The target was a YugN-like family protein from Paenibacillus. Its binding site lay across several beta strands, their adjoining loops and the end of a helix.

Target sequence: MIIENTGLNGVQSELFHLDESAEKLGFVRWQWEYYRATYDLKLEDKATNSEYFLRINTRAVEGKLESPHAVLAIEAVYIGRATFPHGMEYESPVPQPILNTATQRLQQLKQLLD

The binder was an antibody Fv, with its heavy (HC) and light (LC) chains each numbered sequentially.

Starting design: VH: QVQLQESGPGLVKPSETLSLTCTVSGFSISDNSFHWVRQAPGKGLEWLGVISSEGVDSYNTPFTSRLTISVDTSKNQFSLKLSSVTAADTAVYYCARRVDDVLDHWGQGTLVTVSS VL: EIVLTQSPDFQSVTPKEKVTITCRASQSIGFKLHWYQQKPDQSPKLLIKHGSKLESGIPSRFSGSGSGTDFTLTINSLEAEDAATYYCQQSRYWPATFGQGTKLEIK

A model of the two together, with the target as the first chain:
Amino acid sequence: MIIENTGLNGVQSELFHLDESAEKLGFVRWQWEYYRATYDLKLEDKATNSEYFLRINTRAVEGKLESPHAVLAIEAVYIGRATFPHGMEYESPVPQPILNTATQRLQQLKQLLD
Amino acid sequence: QVQLQESGPGLVKPSETLSLTCTVSGFSISDNSFHWVRQAPGKGLEWLGVISSEGVDSYNTPFTSRLTISVDTSKNQFSLKLSSVTAADTAVYYCARRVDDVLDHWGQGTLVTVSS
Amino acid sequence: EIVLTQSPDFQSVTPKEKVTITCRASQSIGFKLHWYQQKPDQSPKLLIKHGSKLESGIPSRFSGSGSGTDFTLTINSLEAEDAATYYCQQSRYWPATFGQGTKLEIK
């Protein structure tokens, strides 16, 4: 599902700062091209023995992702049940505890990017 | 001393292409990005777009169909082309360098008048 | 895109007075608000970055404050040379945007 109204859509940051901020919160940069990156946070729900990814999609608006001074803009935030190896599916509902954790991490990320 | 200087024709006819060059001195443009900003007479500042030294460009939404920014690292120069100009494109055009989210060095600006 | 609204658009001021200029963002931009000074027939000059950080070489009579949506530029003990147009600019959200400007003139 898309997470709306996070205040993150359109936020821009230099790559080095976004990497540092996201890493502090447990995000990992997974799929990377010259102009696009995703930042994924894996969330485990022990009640259902399932894993979920909170995924932040970004686009370069200045420079290439080889440069720490490239500028990324956040385009969208997704959450879904993890599929091997890095996929997500959206047919499974996302448990409320997982949504609560995801929202908290997004608020913390927004604050680190202030 | 870091210096940026805009140059180009001061007068452009409607429907033609406005073409400007920014020449950089006092540092290499490698590993830097450069912005174009314009100001219509008596009006505020309008951000146009950016280019990095490796040639990656991005444009403000109203200009995506008409604006091209390019770079020539061997000449320490970057350029702006704005096609299909009208009187609304009459402005002073500035080039500027970005550091720490701010435009810390600006060129002197060049007035471009679009007139028949 | 983020709209920045400055107040006032114009102010006639007396030397030695304290002057305040405000900038309001259409949504929170954190501390990503910067102030520029533009004297007649000159290019903009950076004064304040990140809401309150004075740029090197700028007189200490200039200060900035605020965060989120409401920002203030203050000139303590105005000097005649401070007659200029002042612009705020945000860098939080793509694309970068400027306020409409505040023009200060000396009485």

At the outset, HC Ser33, His35, Val50 and Arg98 surrounded target Glu62, while the third LC binding loop made backbone hydrogen bonds with target Gly10 and Gln12. All structures and outcomes here were computed, not measured.

## Variant 1: HC 56

The short version for HC valine 56 to tyrosine: worse predicted binding. Valine, in the second HC binding loop, had rested against target Tyr35, Gly63 and Lys64. The variant could not be placed reliably, perhaps because the ring needed more room than this surface offered.

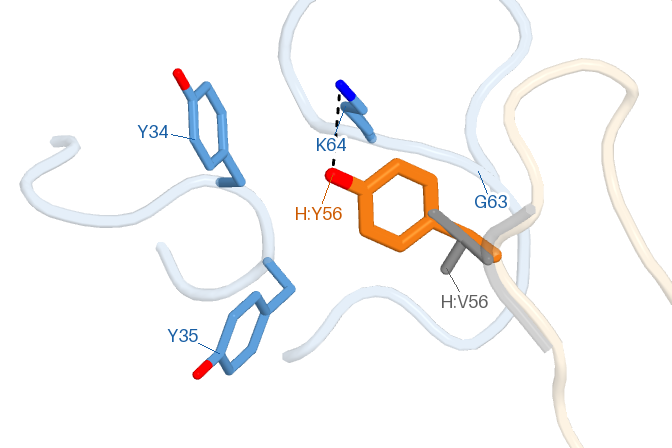
HC valine 56 to tyrosine, with the old side chain gray, the new one orange, and target Tyr34, Tyr35, Gly63 and Lys64 blue. Here and below, any dashes link polar atoms that lie close in one sampled model; the description keeps to bonds found in a majority of the models.

## Variant 2: HC 54

HC glutamate 54 to tryptophan was a predicted winner for binding, by a wide margin. Glutamate had leaned on target Lys64, whereas tryptophan hydrogen-bonded through its backbone to target Tyr34. Nearby, HC Val56 gained packing against target Ala60 and Val61 and traded its Gly63 packing for a backbone hydrogen bond. The benefit may therefore have come from reseating the loop. This became the running best.

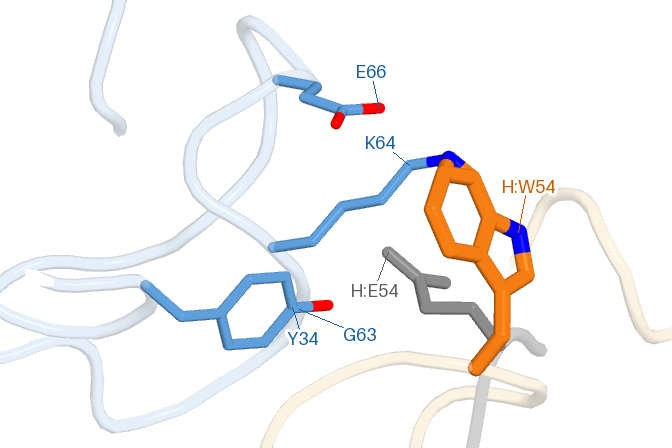
HC glutamate 54 to tryptophan, with target Tyr34, Gly63, Lys64 and Glu66.

## Variant 3: HC 52 and 58, LC 91

Combining HC serine 52 to tyrosine, HC serine 58 to threonine and LC serine 91 to threonine was predicted to reduce affinity sharply. The HC serines had hydrogen-bonded to the target backbone at Gly63 and Val61, respectively, and the LC Ser91 backbone to target Gln12. No dependable pose emerged. Crowding was plausible, but no single swap could be blamed.

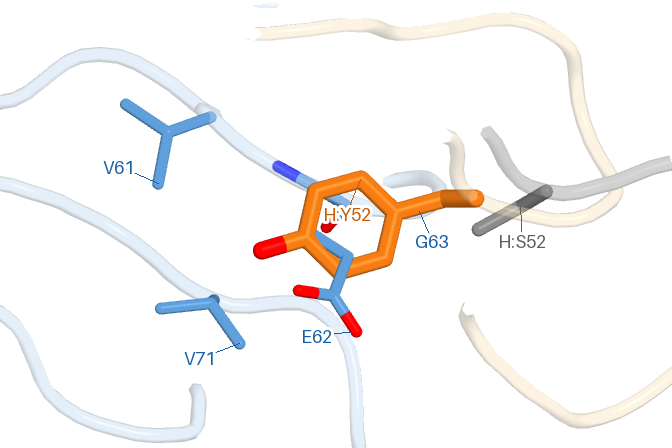
HC serine 52 to tyrosine, overlaid on the earlier pose, with target Val61, Glu62, Gly63 and Val71.

## Variant 4: HC 54

In models of the complex, the HC tryptophan 54 to aspartate variant bound less favorably than the running best. The bond to target Tyr34 gave way to packing against Gly63 and Lys64 and a hydrogen bond to the Lys64 backbone. HC Val56 lost its recently acquired contacts, a cost that aspartate apparently did not repay.

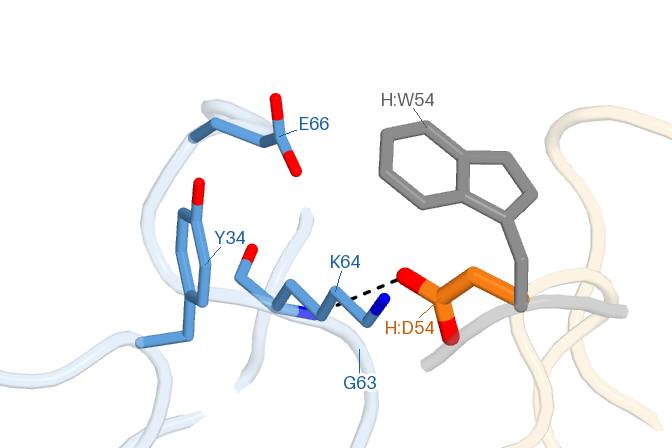
HC tryptophan 54 to aspartate, with target Tyr34, Gly63, Lys64 and Glu66.

## Variant 5: LC 30

When LC glycine 30 to arginine was modeled, the complex was strongly destabilized. Glycine, in the first LC binding loop, had only grazed target Asp114. Despite the prospect of pairing opposite charges, arginine yielded no reliable pose. The loop may have needed glycine's small size or backbone freedom.

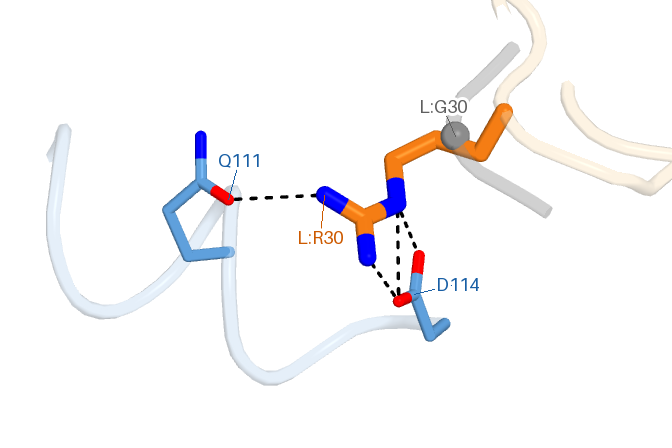
LC glycine 30 to arginine, with target Gln111 and Asp114.

## Variant 6: HC 98

The short version for HC arginine 98 to tyrosine: much worse predicted binding. From the third HC binding loop, arginine had formed salt bridges with target Glu14 and Glu62 and a hydrogen bond to the His69 backbone. Neutral tyrosine could not supply that charge, which probably explained why the binder adopted a different pose, with the ring against target Phe84 and Pro85.

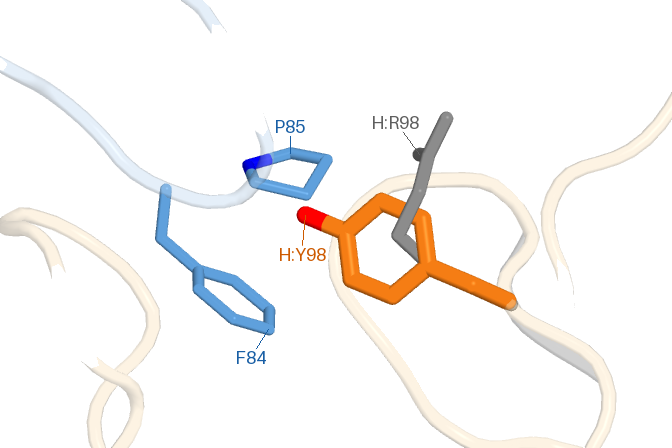
HC arginine 98 to tyrosine, with the old binder overlaid on the new pose beside target Phe84 and Pro85.

## Variant 7: HC 52

HC serine 52 to asparagine was a predicted loser for binding, by a wide margin. Serine's hydroxyl had bonded to the backbone of target Gly63, and the variant had no trustworthy placement. Since asparagine also forms hydrogen bonds, polarity alone seemed insufficient without serine's short reach.

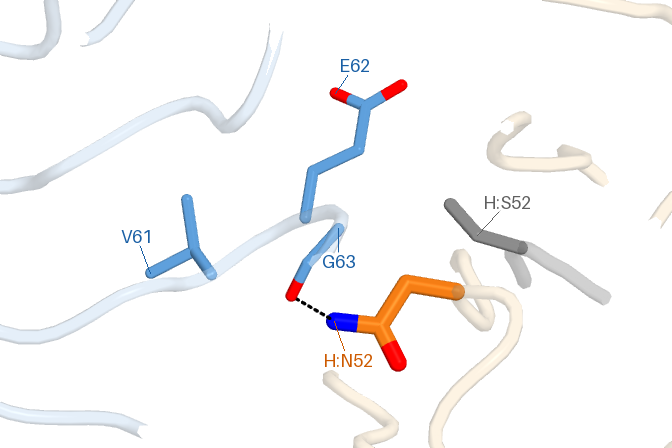
HC serine 52 to asparagine, with target Val61, Glu62 and Gly63.

## Variant 8: HC 52, LC 91 and 93

Incorporating HC serine 52 to aspartate, LC serine 91 to glycine and LC tyrosine 93 to histidine greatly reduced predicted affinity. The serines had bonded to target Gly63 and Gln12, while tyrosine had covered target Asn9, Gly10 and Val11 and bonded to the Gly7 backbone. The new pose was uncertain. Repulsion near target Glu62, a looser loop or a smaller ring could each have contributed.

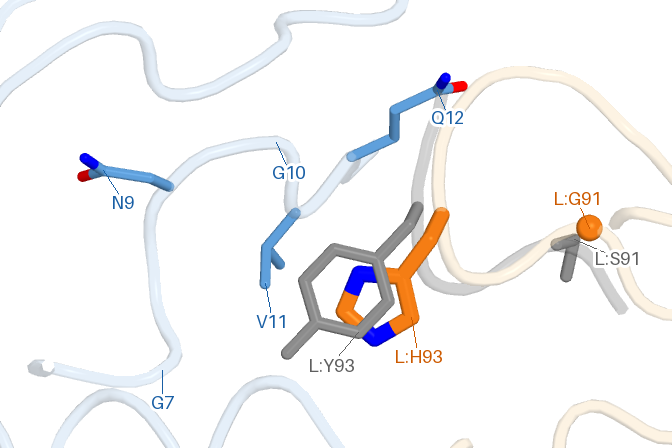
LC tyrosine 93 to histidine and serine 91 to glycine, with target Gly7 and Asn9 through Gln12.

## Variant 9: HC 52

In the modeled complex, the HC serine 52 to leucine variant bound far less favorably than the running best. Leucine added bulk and removed the hydroxyl that had reached target Gly63, and no convincing pose resulted. As with asparagine, the result suggested a tight space suited to serine.

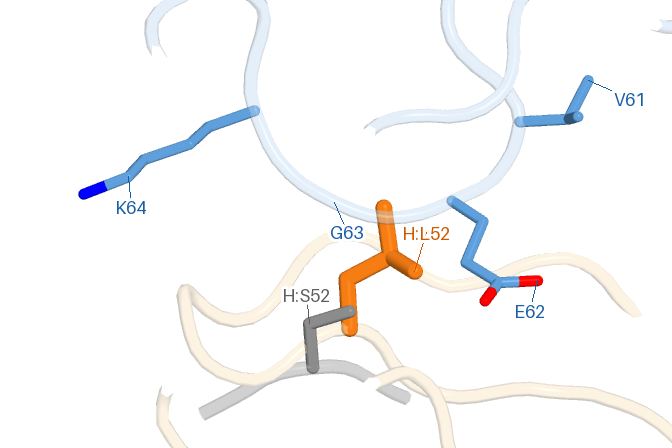
HC serine 52 to leucine, overlaid on the earlier pose, with target Val61 through Lys64.

## Variant 10: HC 54 and 56, LC 32

When HC tryptophan 54 to glutamate, HC valine 56 to glutamine and LC lysine 32 to serine were modeled together, the complex was greatly destabilized. Tryptophan had bonded to target Tyr34, valine had lain against Tyr35, Ala60 and Val61, and lysine had brushed Leu113 and Asp114. New contacts could not be assigned. Reversing variant 2 probably hurt, but the other swaps' effects were not separable.

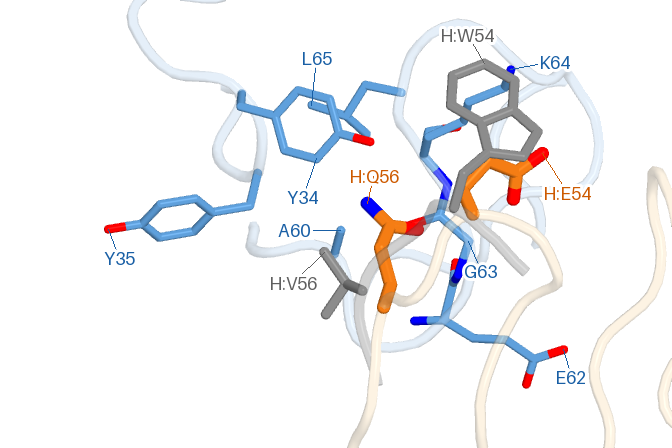
HC valine 56 to glutamine and tryptophan 54 to glutamate, overlaid on the earlier pose, with target Tyr34, Tyr35, Ala60, Gly63 and Lys64.

## Variant 11: HC 58

The short version for HC serine 58 to tyrosine: far weaker predicted binding. Serine had sat against target Val61 and hydrogen-bonded to its backbone. Tyrosine, which holds its hydroxyl beyond a bulky ring, gave no reliable pose and probably could not fit so close an approach.

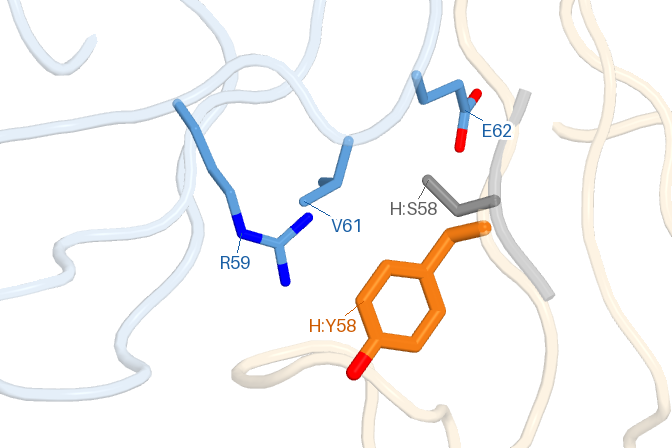
HC serine 58 to tyrosine, overlaid on the earlier pose, with target Arg59, Val61 and Glu62.

## Variant 12: HC 57

HC aspartate 57 to glycine lost heavily in predicted binding. Aspartate had made no consistent target contact, and glycine only skimmed target Val61, against which HC Val56 no longer packed. These small changes hardly explained so large a loss, although glycine may have loosened the loop.

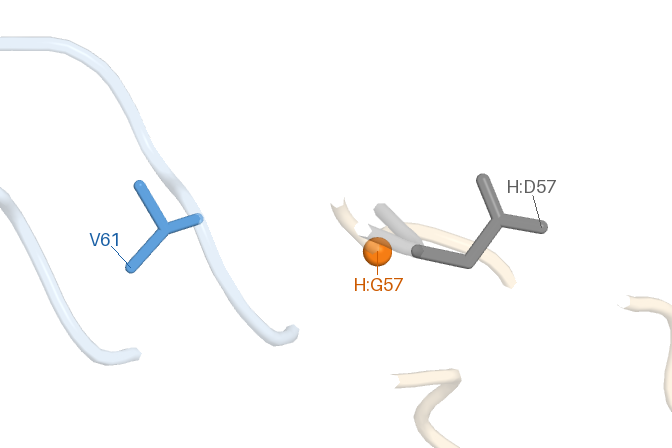
HC aspartate 57 to glycine, with target Val61.

## Variant 13: HC 54, LC 92 and 96

Incorporating HC tryptophan 54 to aspartate, LC arginine 92 to leucine and LC alanine 96 to threonine boosted predicted affinity. Aspartate again engaged target Gly63 and Lys64 in place of Tyr34, and HC Val56 shifted its packing to the same pair. Leucine kept arginine's contact with target Val11 and backbone bond with Gln12, but gave up the Asp114 salt bridge and bonds to Lys110 and Leu113. Threonine lightly touched target Gln12, where alanine had made no lasting contact.

Because aspartate alone had fared worse, the gain presumably involved one or both LC swaps, though the contacts did not explain it. All three were carried into the new running best.

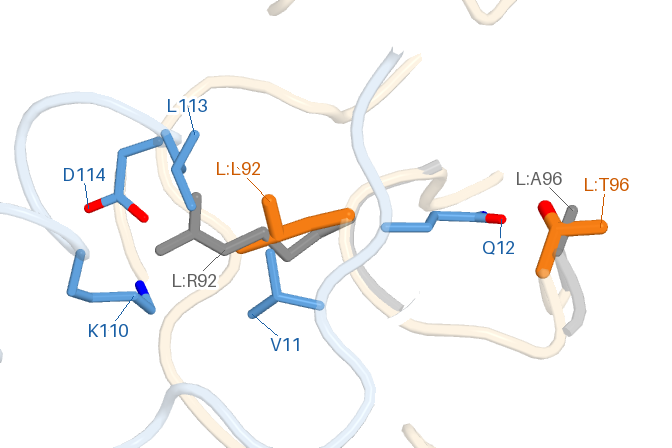
LC arginine 92 to leucine and alanine 96 to threonine, with target Val11, Gln12, Lys110, Leu113 and Asp114.

## Variant 14: HC 54

In models, the HC aspartate 54 to glutamate variant bound less favorably than the running best. Glutamate kept the hydrogen bond to the target Lys64 backbone but lost the packing against Gly63 and Lys64. With charge unchanged, the shorter side chain appeared to fit this loop better.

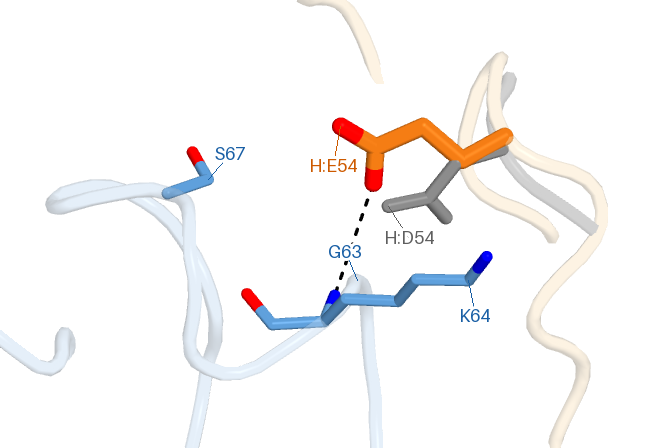
HC aspartate 54 to glutamate, with target Gly63, Lys64 and Ser67.

## Variant 15: HC 101

When HC aspartate 101 to methionine was modeled, the complex was stabilized. Aspartate had lacked a steady partner, whereas methionine lay across target Gln12, Glu14 and Val71. Its flexible, nonpolar side chain probably filled unused space while removing a negative charge near Glu14. Elsewhere, LC Lys32 gained a hydrogen bond to the target Asp114 backbone, and LC Tyr93 lost its packing against target Asn9. This became the running best.

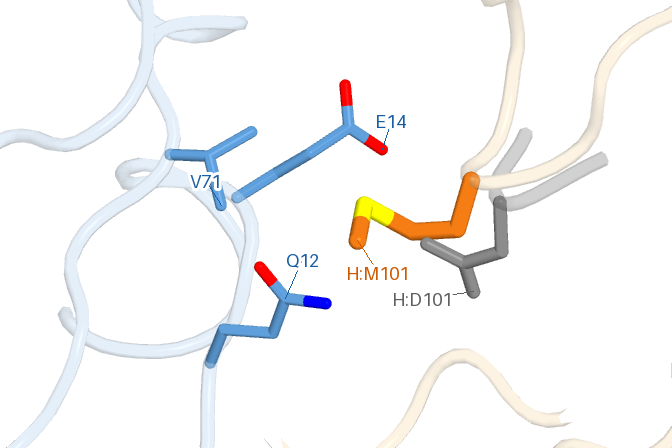
HC aspartate 101 to methionine, with target Gln12, Glu14 and Val71.

## Variant 16: LC 29

The short version for LC isoleucine 29 to leucine: little or no change in predicted binding. Isoleucine had no persistent target contact, and its isomer scarcely reached target Asp114, consistent with a conservative swap at the rim. It was not kept.

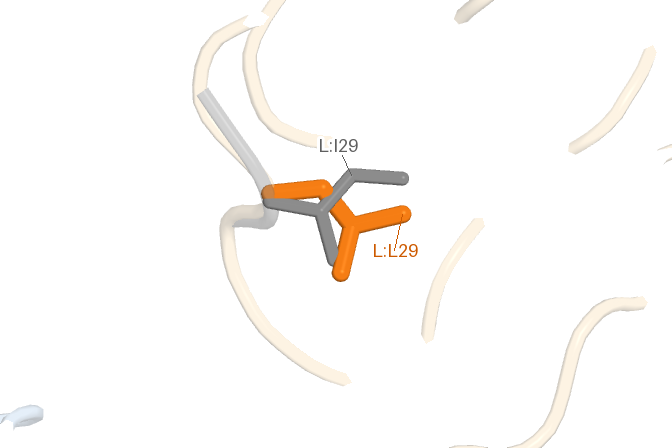
LC isoleucine 29 to leucine, with no target residue close enough to draw.

## What the predictions favored

The best design overall was variant 15, with a confidently modeled interface and far better predicted binding than the start. Its net swaps were HC glutamate 54 to aspartate, HC aspartate 101 to methionine, LC arginine 92 to leucine and LC alanine 96 to threonine.

Final design: VH: QVQLQESGPGLVKPSETLSLTCTVSGFSISDNSFHWVRQAPGKGLEWLGVISSDGVDSYNTPFTSRLTISVDTSKNQFSLKLSSVTAADTAVYYCARRVDMVLDHWGQGTLVTVSS VL: EIVLTQSPDFQSVTPKEKVTITCRASQSIGFKLHWYQQKPDQSPKLLIKHGSKLESGIPSRFSGSGSGTDFTLTINSLEAEDAATYYCQQSLYWPTTFGQGTKLEIK

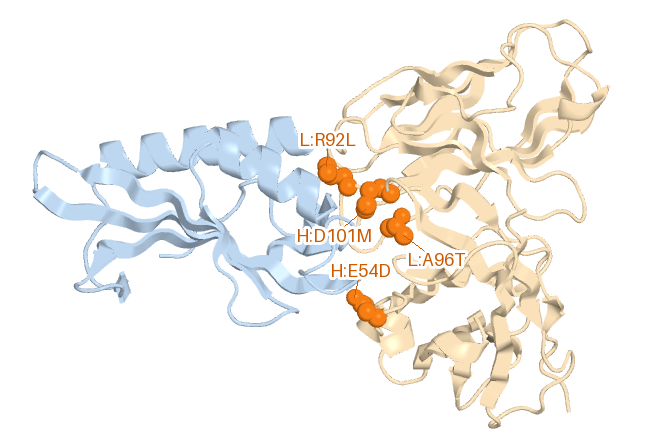
The final complex, with the target pale blue, the binder pale orange and side chains that differ from the start as orange spheres.

The predictions favored a positive HC Arg98 against target Glu14 and Glu62, supported by hydrogen bonds to Glu62 from HC Ser33 and His35, with nonpolar HC Met101 reaching target Val71. Along target Val61 to Lys64, they favored small hydroxyl-bearing serines at HC 52 and 58 and compact valine at HC 56. At HC 54, tryptophan led in single swaps, while aspartate served in the best combination and surpassed glutamate.

LC 91 to 94 held target Gly10 to Gln12 through backbone hydrogen bonds and packing by Leu92 and the aromatic Tyr93 and Trp94, with no need for a salt bridge from LC 92 in that combination. The changes to avoid were added bulk at HC 52, 56 or 58, arginine at LC 30, glycine at HC 57, and loss of the positive side chain at HC 98.